A binder for this site on F420H(2)-dependent biliverdin reductase has to reconcile two kinds of chemistry. Arginines and a lysine make much of the surface positive and well hydrated, yet beside them lies a nonpolar patch of valine, proline and tyrosine. A nanobody has to cover the patch while offering partners to the charged groups it takes out of water.

The target sequence is: MDAGEQHDADDEFVRFWQERRVCFLSTRRADGTPHLVPVGVTYDHATRNARVITSRDTAKARNVRRAAGAVVAVGQVDGRRWSTLEGVATVRDDAGAVRDAETRYAARYRQPRANPERVVIEIDVRRFLGTVRPSERRPGA

The starting nanobody (VHH) is: QLQLVESGGGLVQAGGSMRLSCAASRNVAYYSMGWHRQAPGKQRELVAKIYAEDIYYADSVKGRFTISRDNTKNTVYLQMNSLKVEDTAVYYCAASALEDLPDYWGQGTQVTVSS

Modelled complex:
């Protein structure tokens, strides 16, 4: 893939995650069964961090908090275009992280209601799937 | 398009009870459904919300108000007990695909609590 094609794929991927669209978050319940619910997602490709805002006592927040290194996924689809981000999540409740996530959420969606119980599920993205994917340079082989 | 119509408001004495209903024009089983209220001169505030298995109540109404839904009737309810004068407001039903981001609103129903 040449540099022009890398830019086009990266631009398409970044744009897909900026378009206003409802996403899904997959987490794991205590009994190991899947939990899959609609969420808003913001993704920062420069840091490879995805963010989901929610309230501290929701099922999704409890599922991530239950075990260190919770493995999660977020995904979205639009016809034939789809993208999934897989990674490891933590729950952050510090005011700085929450405020940053709210600002990013407002840019993709709109200003969320005030919520004093708000927390952020932060996802360190490790793997990309879908028909919309970032370009990837292979390390020297 | 989703339409929401509230009913059940009116005048009630302090200490009394009232049940609000929100009829949806189609199935809302998978929406975040909530009741908000707005007293004169104040910002609209979330009172109660139900989304999947999660239920939320504002601190000012915990233990007095109960949100529930009947998906066979596409209806969401707010049971309000032990009403106080400060519960006086217009109550709005709201629906959203994402929690905390209402996309659809009803017209509102007035609740007036007299001392």
């Amino acid at each position: 893939m040449d540099a022009g094609e890398q830019h086009d794929a990266d631009d398409e991927f970044v744009r897909f995650w900026q378009e206003r669209r409802v996403c899904f978050l997959s987490t794991r319940r205590a009994d190991g069964t899947p939990h899959l619910v609609p969420v808003g997602v913001t993704y920062d490709h420069a840091t490879r961090n995805a963010r989901v805002i929610t309230s501290r006592d929701t099922a999704k927040a409890r599922n991530v908090r239950r075990a260190a290194g919770a493995v999660v996924a977020v995904g979205q689809v639009d016809g034939r275009r789809w993208s999934t981000l897989e990674g490891v999540a933590t729950v952050r409740d510090d005011a700085g992280a929450v405020r940053d996530a709210e600002t990013r959420y407002a840019a993709r969606y709109r200003q969320p209601r005030a919520n004093p119980e708000r927390v952020v599920i932060e996802i360190d993205v490790r793997r990309f799937l879908g028909t919309v994917r970032p370009s990837e340079r292979r390390p020297g082989a | 398009q989703l339409q929401l119509v509230e009913s059940g408001g009116g005048l009630v004495q302090a200490g009394g009870s009232m049940r609000l209903s929100c009829a949806a024009s189609r199935n809302v089983a998978y929406y975040s459904m909530g009741w908000h209220r707005q007293a004169p001169g104040k910002q609209r505030e979330l009172v109660a919300k139900i989304y999947a298995e999660d239920i939320y109540y504002a601190d000012s109404v915990k233990g007095r108000f109960t949100i529930s839904r009947d998906n066979t009737k596409n209806t969401v309810y707010l049971q309000m007990n032990s009403l106080k004068v400060e519960d006086t407001a217009v109550y709005y039903c709201a629906a959203s695909a994402l929690e905390d981001l209402p996309d659809y609103w009803g017209q509102g129903t007035q609740v007036t609590v007299s001392s």

All the structures and outcomes described here are computed predictions, and none has been measured. Residues are numbered sequentially along each chain, without an antibody numbering scheme.

In the starting model, the binder's CDR3 spans the nonpolar patch and the basic residues, while its CDR2 lies against target Pro38, Thr58 and Ala59. Each variant is made from the running best, initially this design, and compared with it.

## Variant 1: Glu99Tyr

Binder Glu99, in CDR3, hydrogen-bonds to target Thr54 and forms a salt bridge with target Lys60. Swapping it for tyrosine gives a large predicted loss. The variant cannot be placed reliably on the target, so there are no new contacts to read. A bulky neutral ring probably cannot stand in for a carboxylate that serves both a hydroxyl and an amine.

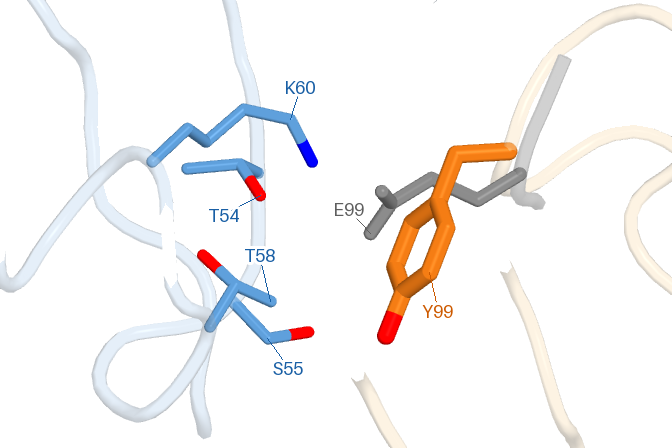
Glu99Tyr, with the old side chain in gray, the new one in orange, and target Thr54, Ser55, Thr58 and Lys60 in blue. The close-ups each come from a single predicted structure, whose polar contacts are dashed; the text follows the consensus of the predictions, so the two can differ.

## Variant 2: Tyr51Trp+Glu99Asn

Here binder Glu99 becomes asparagine, and Tyr51 in CDR2, which hydrogen-bonds to the backbone of target Pro38, becomes tryptophan. The predicted loss is large, and no dependable pose emerges. Asparagine is shorter than glutamate and cannot form the salt bridge to target Lys60, while the indole may crowd its neighbours. Either swap could be responsible.

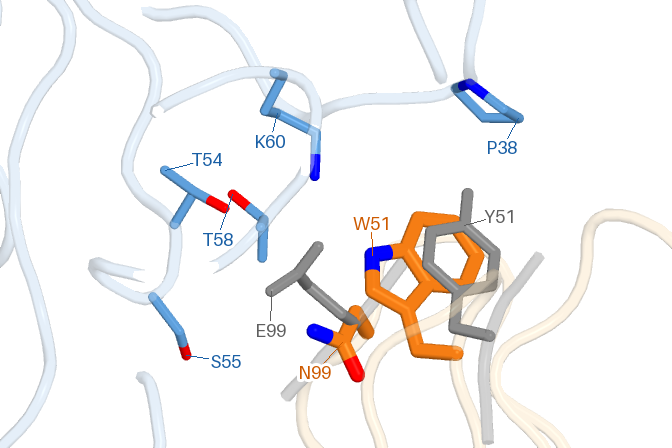
Tyr51Trp+Glu99Asn, with target Pro38, Thr54, Thr58 and Lys60.

## Variant 3: Leu98Tyr

Tyrosine replaces Leu98, the CDR3 residue that covers target Val22, Pro38, Val39, Gly40 and Tyr109. The result is a large predicted loss, with the binder's placement left uncertain. The likely trouble is that a patch suited to a compact aliphatic group has little room for a long, rigid ring with a polar tip.

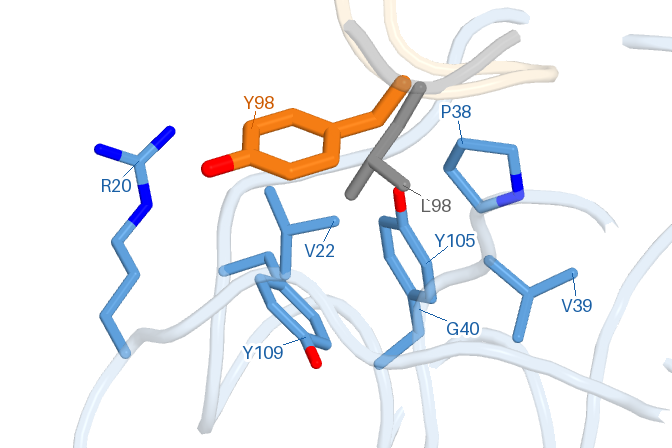
Leu98Tyr among target Val22, Pro38, Val39, Gly40 and Tyr109.

## Variant 4: Tyr51Phe+Asp100Glu

One swap removes the hydroxyl with which binder Tyr51 reaches the backbone of target Pro38. The other lengthens Asp100 in CDR3, which forms salt bridges with target Arg113 and Arg118, hydrogen-bonds to target Asn115, and lies against Arg113 with their backbones hydrogen-bonded. Together they bring a predicted gain, and this variant becomes the running best.

Phe51 now packs against target Pro38. Glu100 keeps the aspartate's polar links and adds contact with target Ile53. Nearby, binder Glu99 gains a backbone hydrogen bond to target Arg113, and binder Pro102 settles against the same arginine. Closer packing around an intact charge network may explain the gain, but this comparison cannot divide the credit between the swaps.

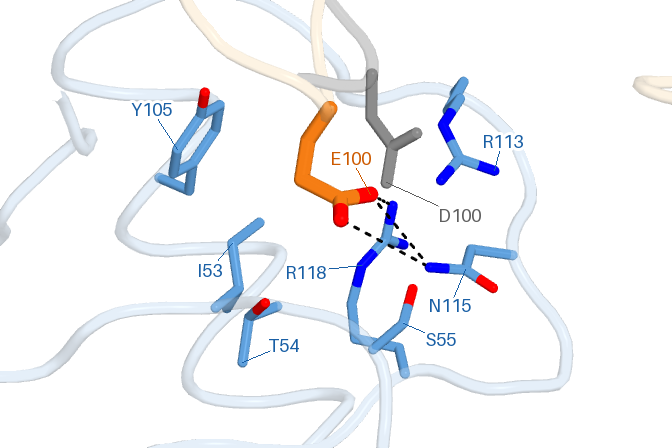
Asp100Glu, with target Ile53, Arg113, Asn115 and Arg118.

## Variant 5: Pro102Leu

Pro102 in CDR3 rests on target Arg113 and makes a backbone hydrogen bond to target Arg110. With leucine in its place, the predicted loss is large and the modelled pose is unreliable. Proline restricts the backbone, so leucine may loosen the loop without adding a contact that compensates.

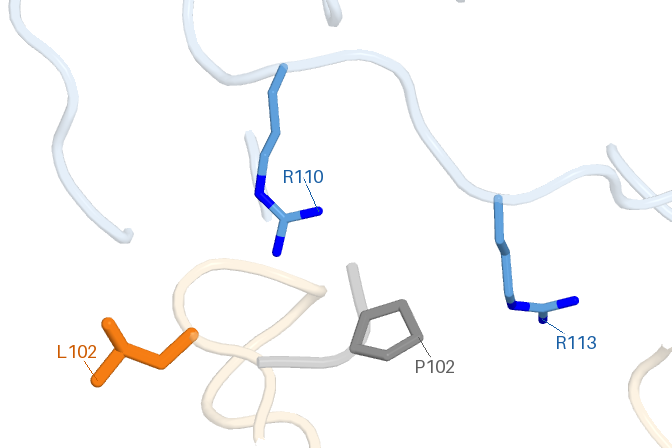
Pro102Leu laid onto the earlier design's pose, beside target Arg110 and Arg113.

## Variant 6: Asp54Ser

Binder Asp54, in CDR2, sits against target Thr58 and Ala59 and hydrogen-bonds to the backbone of Ala59. Changing it to serine produces a large predicted loss, leaving no trustworthy arrangement to inspect. Target Ala59 lies near the start of a helix, where exposed backbone NH groups often welcome a carboxylate. A shorter, neutral hydroxyl is plausibly a poorer partner.

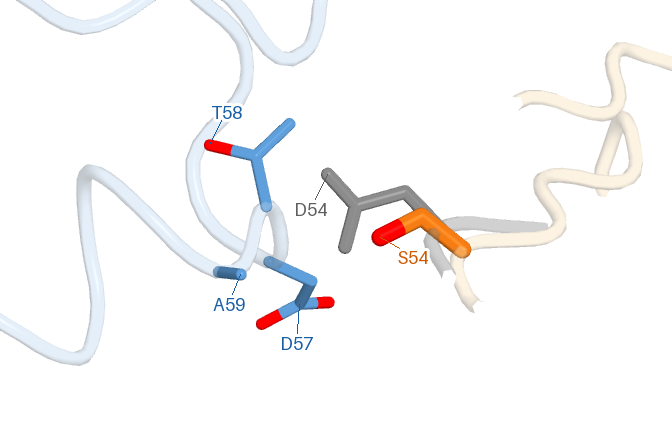
Asp54Ser superimposed on the earlier design's pose, with target Asp57, Thr58 and Ala59.

## Variant 7: Asp54His

Histidine now takes the place of the same binder aspartate against target Thr58 and Ala59. This too is a large predicted loss, without a well-defined complex. An imidazole can accept a hydrogen bond, but it is bulkier and lacks the negative charge, and either difference could matter so close to the target backbone.

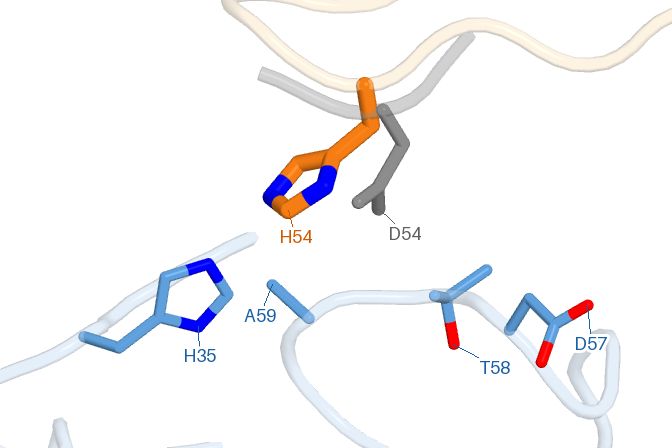
Asp54His laid onto the earlier design's pose, near target His35, Asp57, Thr58 and Ala59.

## Variant 8: Asp54Glu+Leu98Ile

These swaps preserve chemical class: the binder's acid at target Ala59 grows by a methylene, and its leucine on the patch around target Val22 and Tyr109 becomes isoleucine. A large predicted loss follows, and the docking is too uncertain to interpret. Glutamate may overshoot the backbone hydrogen bond, or isoleucine's earlier branch may fit the patch badly. Neither is tested alone, but charge and hydrophobicity apparently do not suffice without the shape.

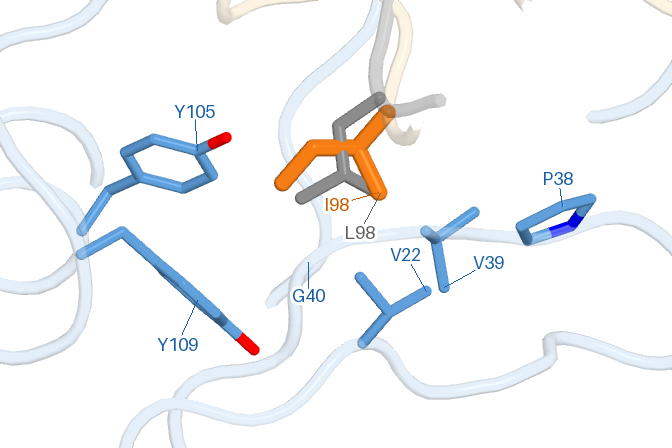
Leu98Ile, with target Val22, Pro38, Val39, Gly40 and Tyr109.

## Variant 9: Asp54Thr

Threonine offers a hydroxyl and a methyl where binder Asp54 meets target Thr58 and the backbone of Ala59. The prediction is again a large loss, with no settled pose. Serine, histidine and threonine have each fared badly as single swaps, which suggests that this spot depends on aspartate's charge and geometry more than on polarity in general.

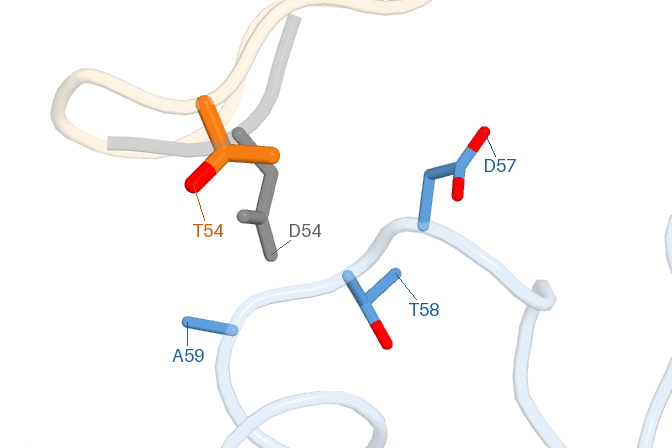
Asp54Thr in the binder, overlaid on the earlier design's pose with target Asp57, Thr58 and Ala59.

## Variant 10: Tyr56Arg

Tyr56 in CDR2, which leans on target Glu117, becomes arginine. The swap comes out as a predicted loss, although Arg56 forms a salt bridge with Glu117 and touches target Ser55. These contacts do not explain the result. Possibly an exposed ion pair earns too little to offset bringing another positive charge toward a basic surface.

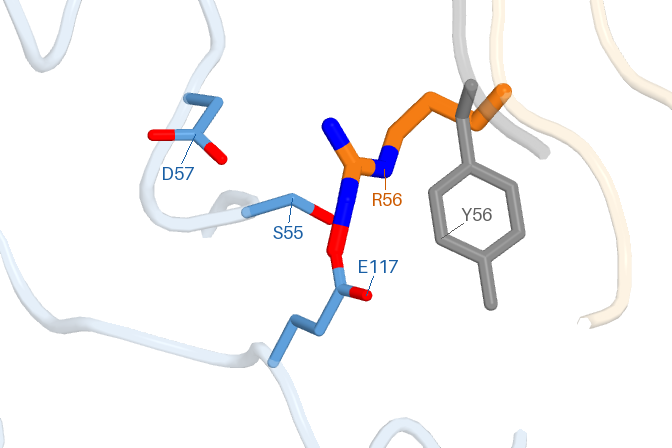
Tyr56Arg, with target Ser55, Asp57 and Glu117.

## Variant 11: Ala97Glu

Ala97 in CDR3 only grazes target Pro38. Glutamate here yields a predicted gain and joins Phe51 and Glu100 in the running best.

The longer side chain lies against target Val22 and forms no salt bridge. Binder Glu100 picks up contact with target Thr54, while binder Tyr56, Leu98 and Leu101 give up packing with target Glu117, Gly40 and Arg110, respectively. The benefit may come from covering Val22, from adding negative charge near a positive site, or from both.

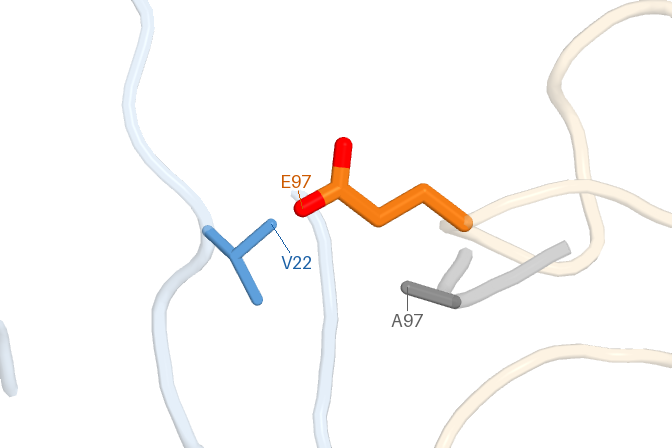
Ala97Glu beside target Val22.

## Variant 12: Val28Ile

Val28 in CDR1 has no persistent contact with the target, and isoleucine enlarges it by one carbon. The outcome is a predicted loss. Ile28 also stays clear of the target, but the CDR3 contacts shift. Binder Leu98 trades target Pro38 for Gly40, binder Glu100 leaves target Thr54, and binder Leu101 and Pro102 regain contact with target Arg110. An indirect effect on loop position is possible, though these mixed changes offer no clear cause.

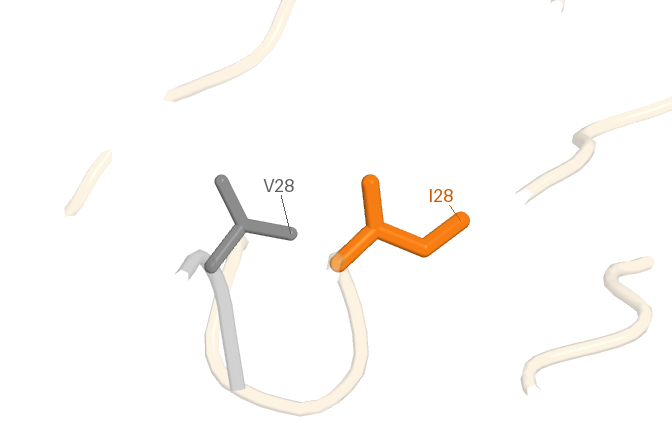
Val28Ile, with no target residue near enough to be drawn.

## Variant 13: Pro102Trp

In the running best, binder Pro102 now only brushes target Arg110, Gln111 and Arg113. Replacing it with tryptophan gives a large predicted gain, and the swap is carried forward.

Trp102 packs against target Arg113 and makes a backbone hydrogen bond to target Arg110. Binder Lys49 and Glu99 add packing with target Arg113 and Thr54, respectively, and binder Leu98 shifts its contact from target Pro38 to Gly40. A broad, electron-rich indole is a good partner for arginine, which may supply the compensation that leucine could not. The leucine variant lacked Glu97, however, so the two are not strictly comparable.

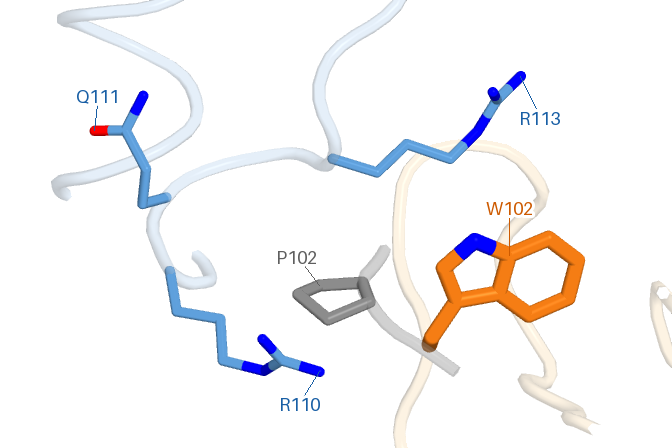
Pro102Trp, with target Arg110, Gln111 and Arg113.

## Variant 14: Glu100Asp

This swap restores the starting residue at binder position 100, where glutamate touches target Ile53 and Thr54 and makes polar links to target Arg113, Asn115 and Arg118. Removing that one methylene causes a large predicted loss.

Asp100 still engages Asn115, Arg118 and the Arg113 backbone, but it loses the Arg113 salt bridge and the packing with Ile53 and Thr54. Binder Glu99 also loses its hydrogen bond to target Thr54, and new contacts elsewhere in CDR3 do not make up the difference. Aspartate does bridge to Arg113 in the starting design, so glutamate's advantage probably lies in holding the arginines while also packing against the target strand. That supports a role for Asp100Glu in variant 4, though in a different background.

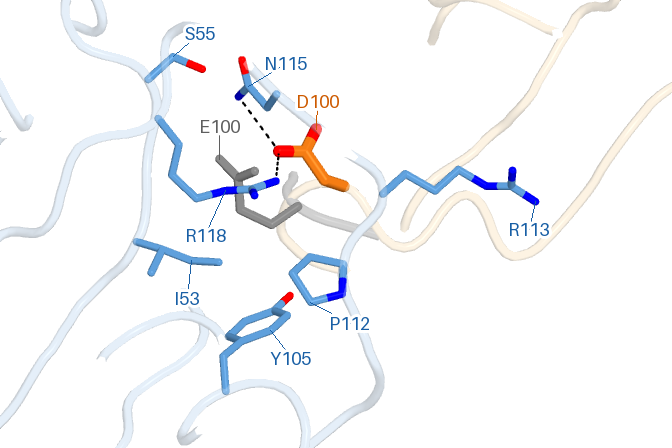
Glu100Asp, with target Ile53, Arg113, Asn115 and Arg118.

## Variant 15: Ala52Tyr+Asp54Ile

In CDR2, tyrosine replaces Ala52, which scarcely reaches target Val37, and isoleucine replaces Asp54, the partner of target Thr58 and Ala59. The pair gives a large predicted loss, and no credible pose is found. Isoleucine's side chain cannot hydrogen-bond, so the result fits the other swaps at binder position 54. The tyrosine's own effect remains unknown.

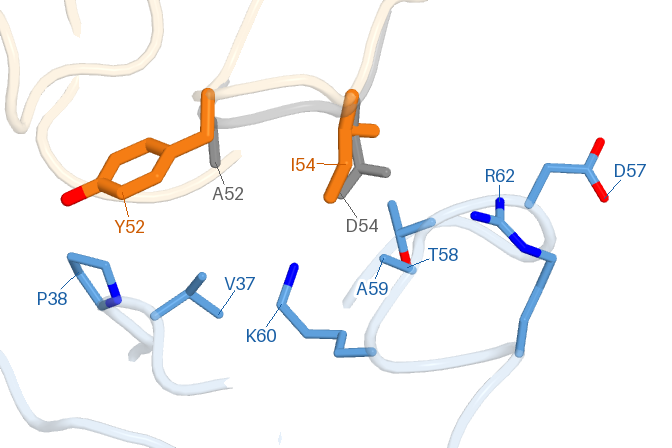
Ala52Tyr+Asp54Ile laid onto the earlier design's pose, with target Val37, Pro38, Thr58 and Ala59.

## What this target asks of a binder

The best design overall is variant 13, which carries Tyr51Phe+Ala97Glu+Asp100Glu+Pro102Trp. It shows a large predicted gain over the start, and its interface is modelled with confidence.

Its sequence is: QLQLVESGGGLVQAGGSMRLSCAASRNVAYYSMGWHRQAPGKQRELVAKIFAEDIYYADSVKGRFTISRDNTKNTVYLQMNSLKVEDTAVYYCAASELEELWDYWGQGTQVTVSS

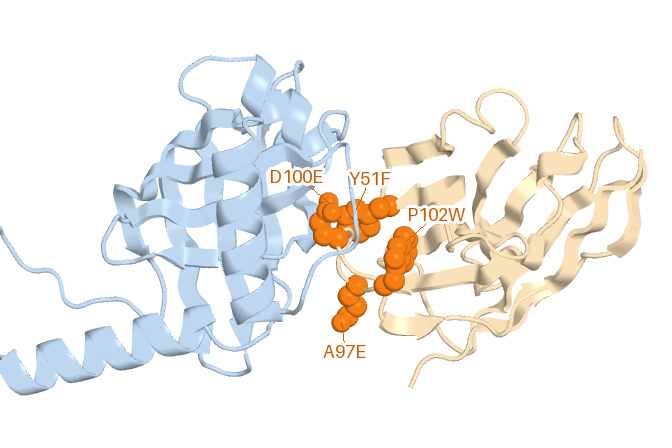
The whole final complex, with the target in pale blue, the binder in pale orange, and the side chains that differ from the start as orange spheres.

The predictions favor an acidic CDR3 with closely fitted side chains. Binder Glu99 serves target Thr54 and Lys60, and binder Glu100 engages target Arg113, Asn115 and Arg118 while packing against Ile53. On the nonpolar patch they favor leucine at binder position 98, with glutamate at 97 reaching target Val22. At binder position 102 they favor tryptophan's large aromatic face against target Arg113. In CDR2 they favor aspartate at 54 for the backbone of target Ala59, and they accommodate phenylalanine at 51 against target Pro38, although that swap is never tested alone.

The same predictions argue against neutral replacements for the binder's acids at 54 and 99, a shorter acid at 100, tyrosine at 98 and leucine at 102. Less strongly, they disfavor arginine at 56, despite its salt bridge, and isoleucine at 28, despite its lack of target contact. Negative charge appears to suit this site best when the side chain carrying it also has the length and shape to fit.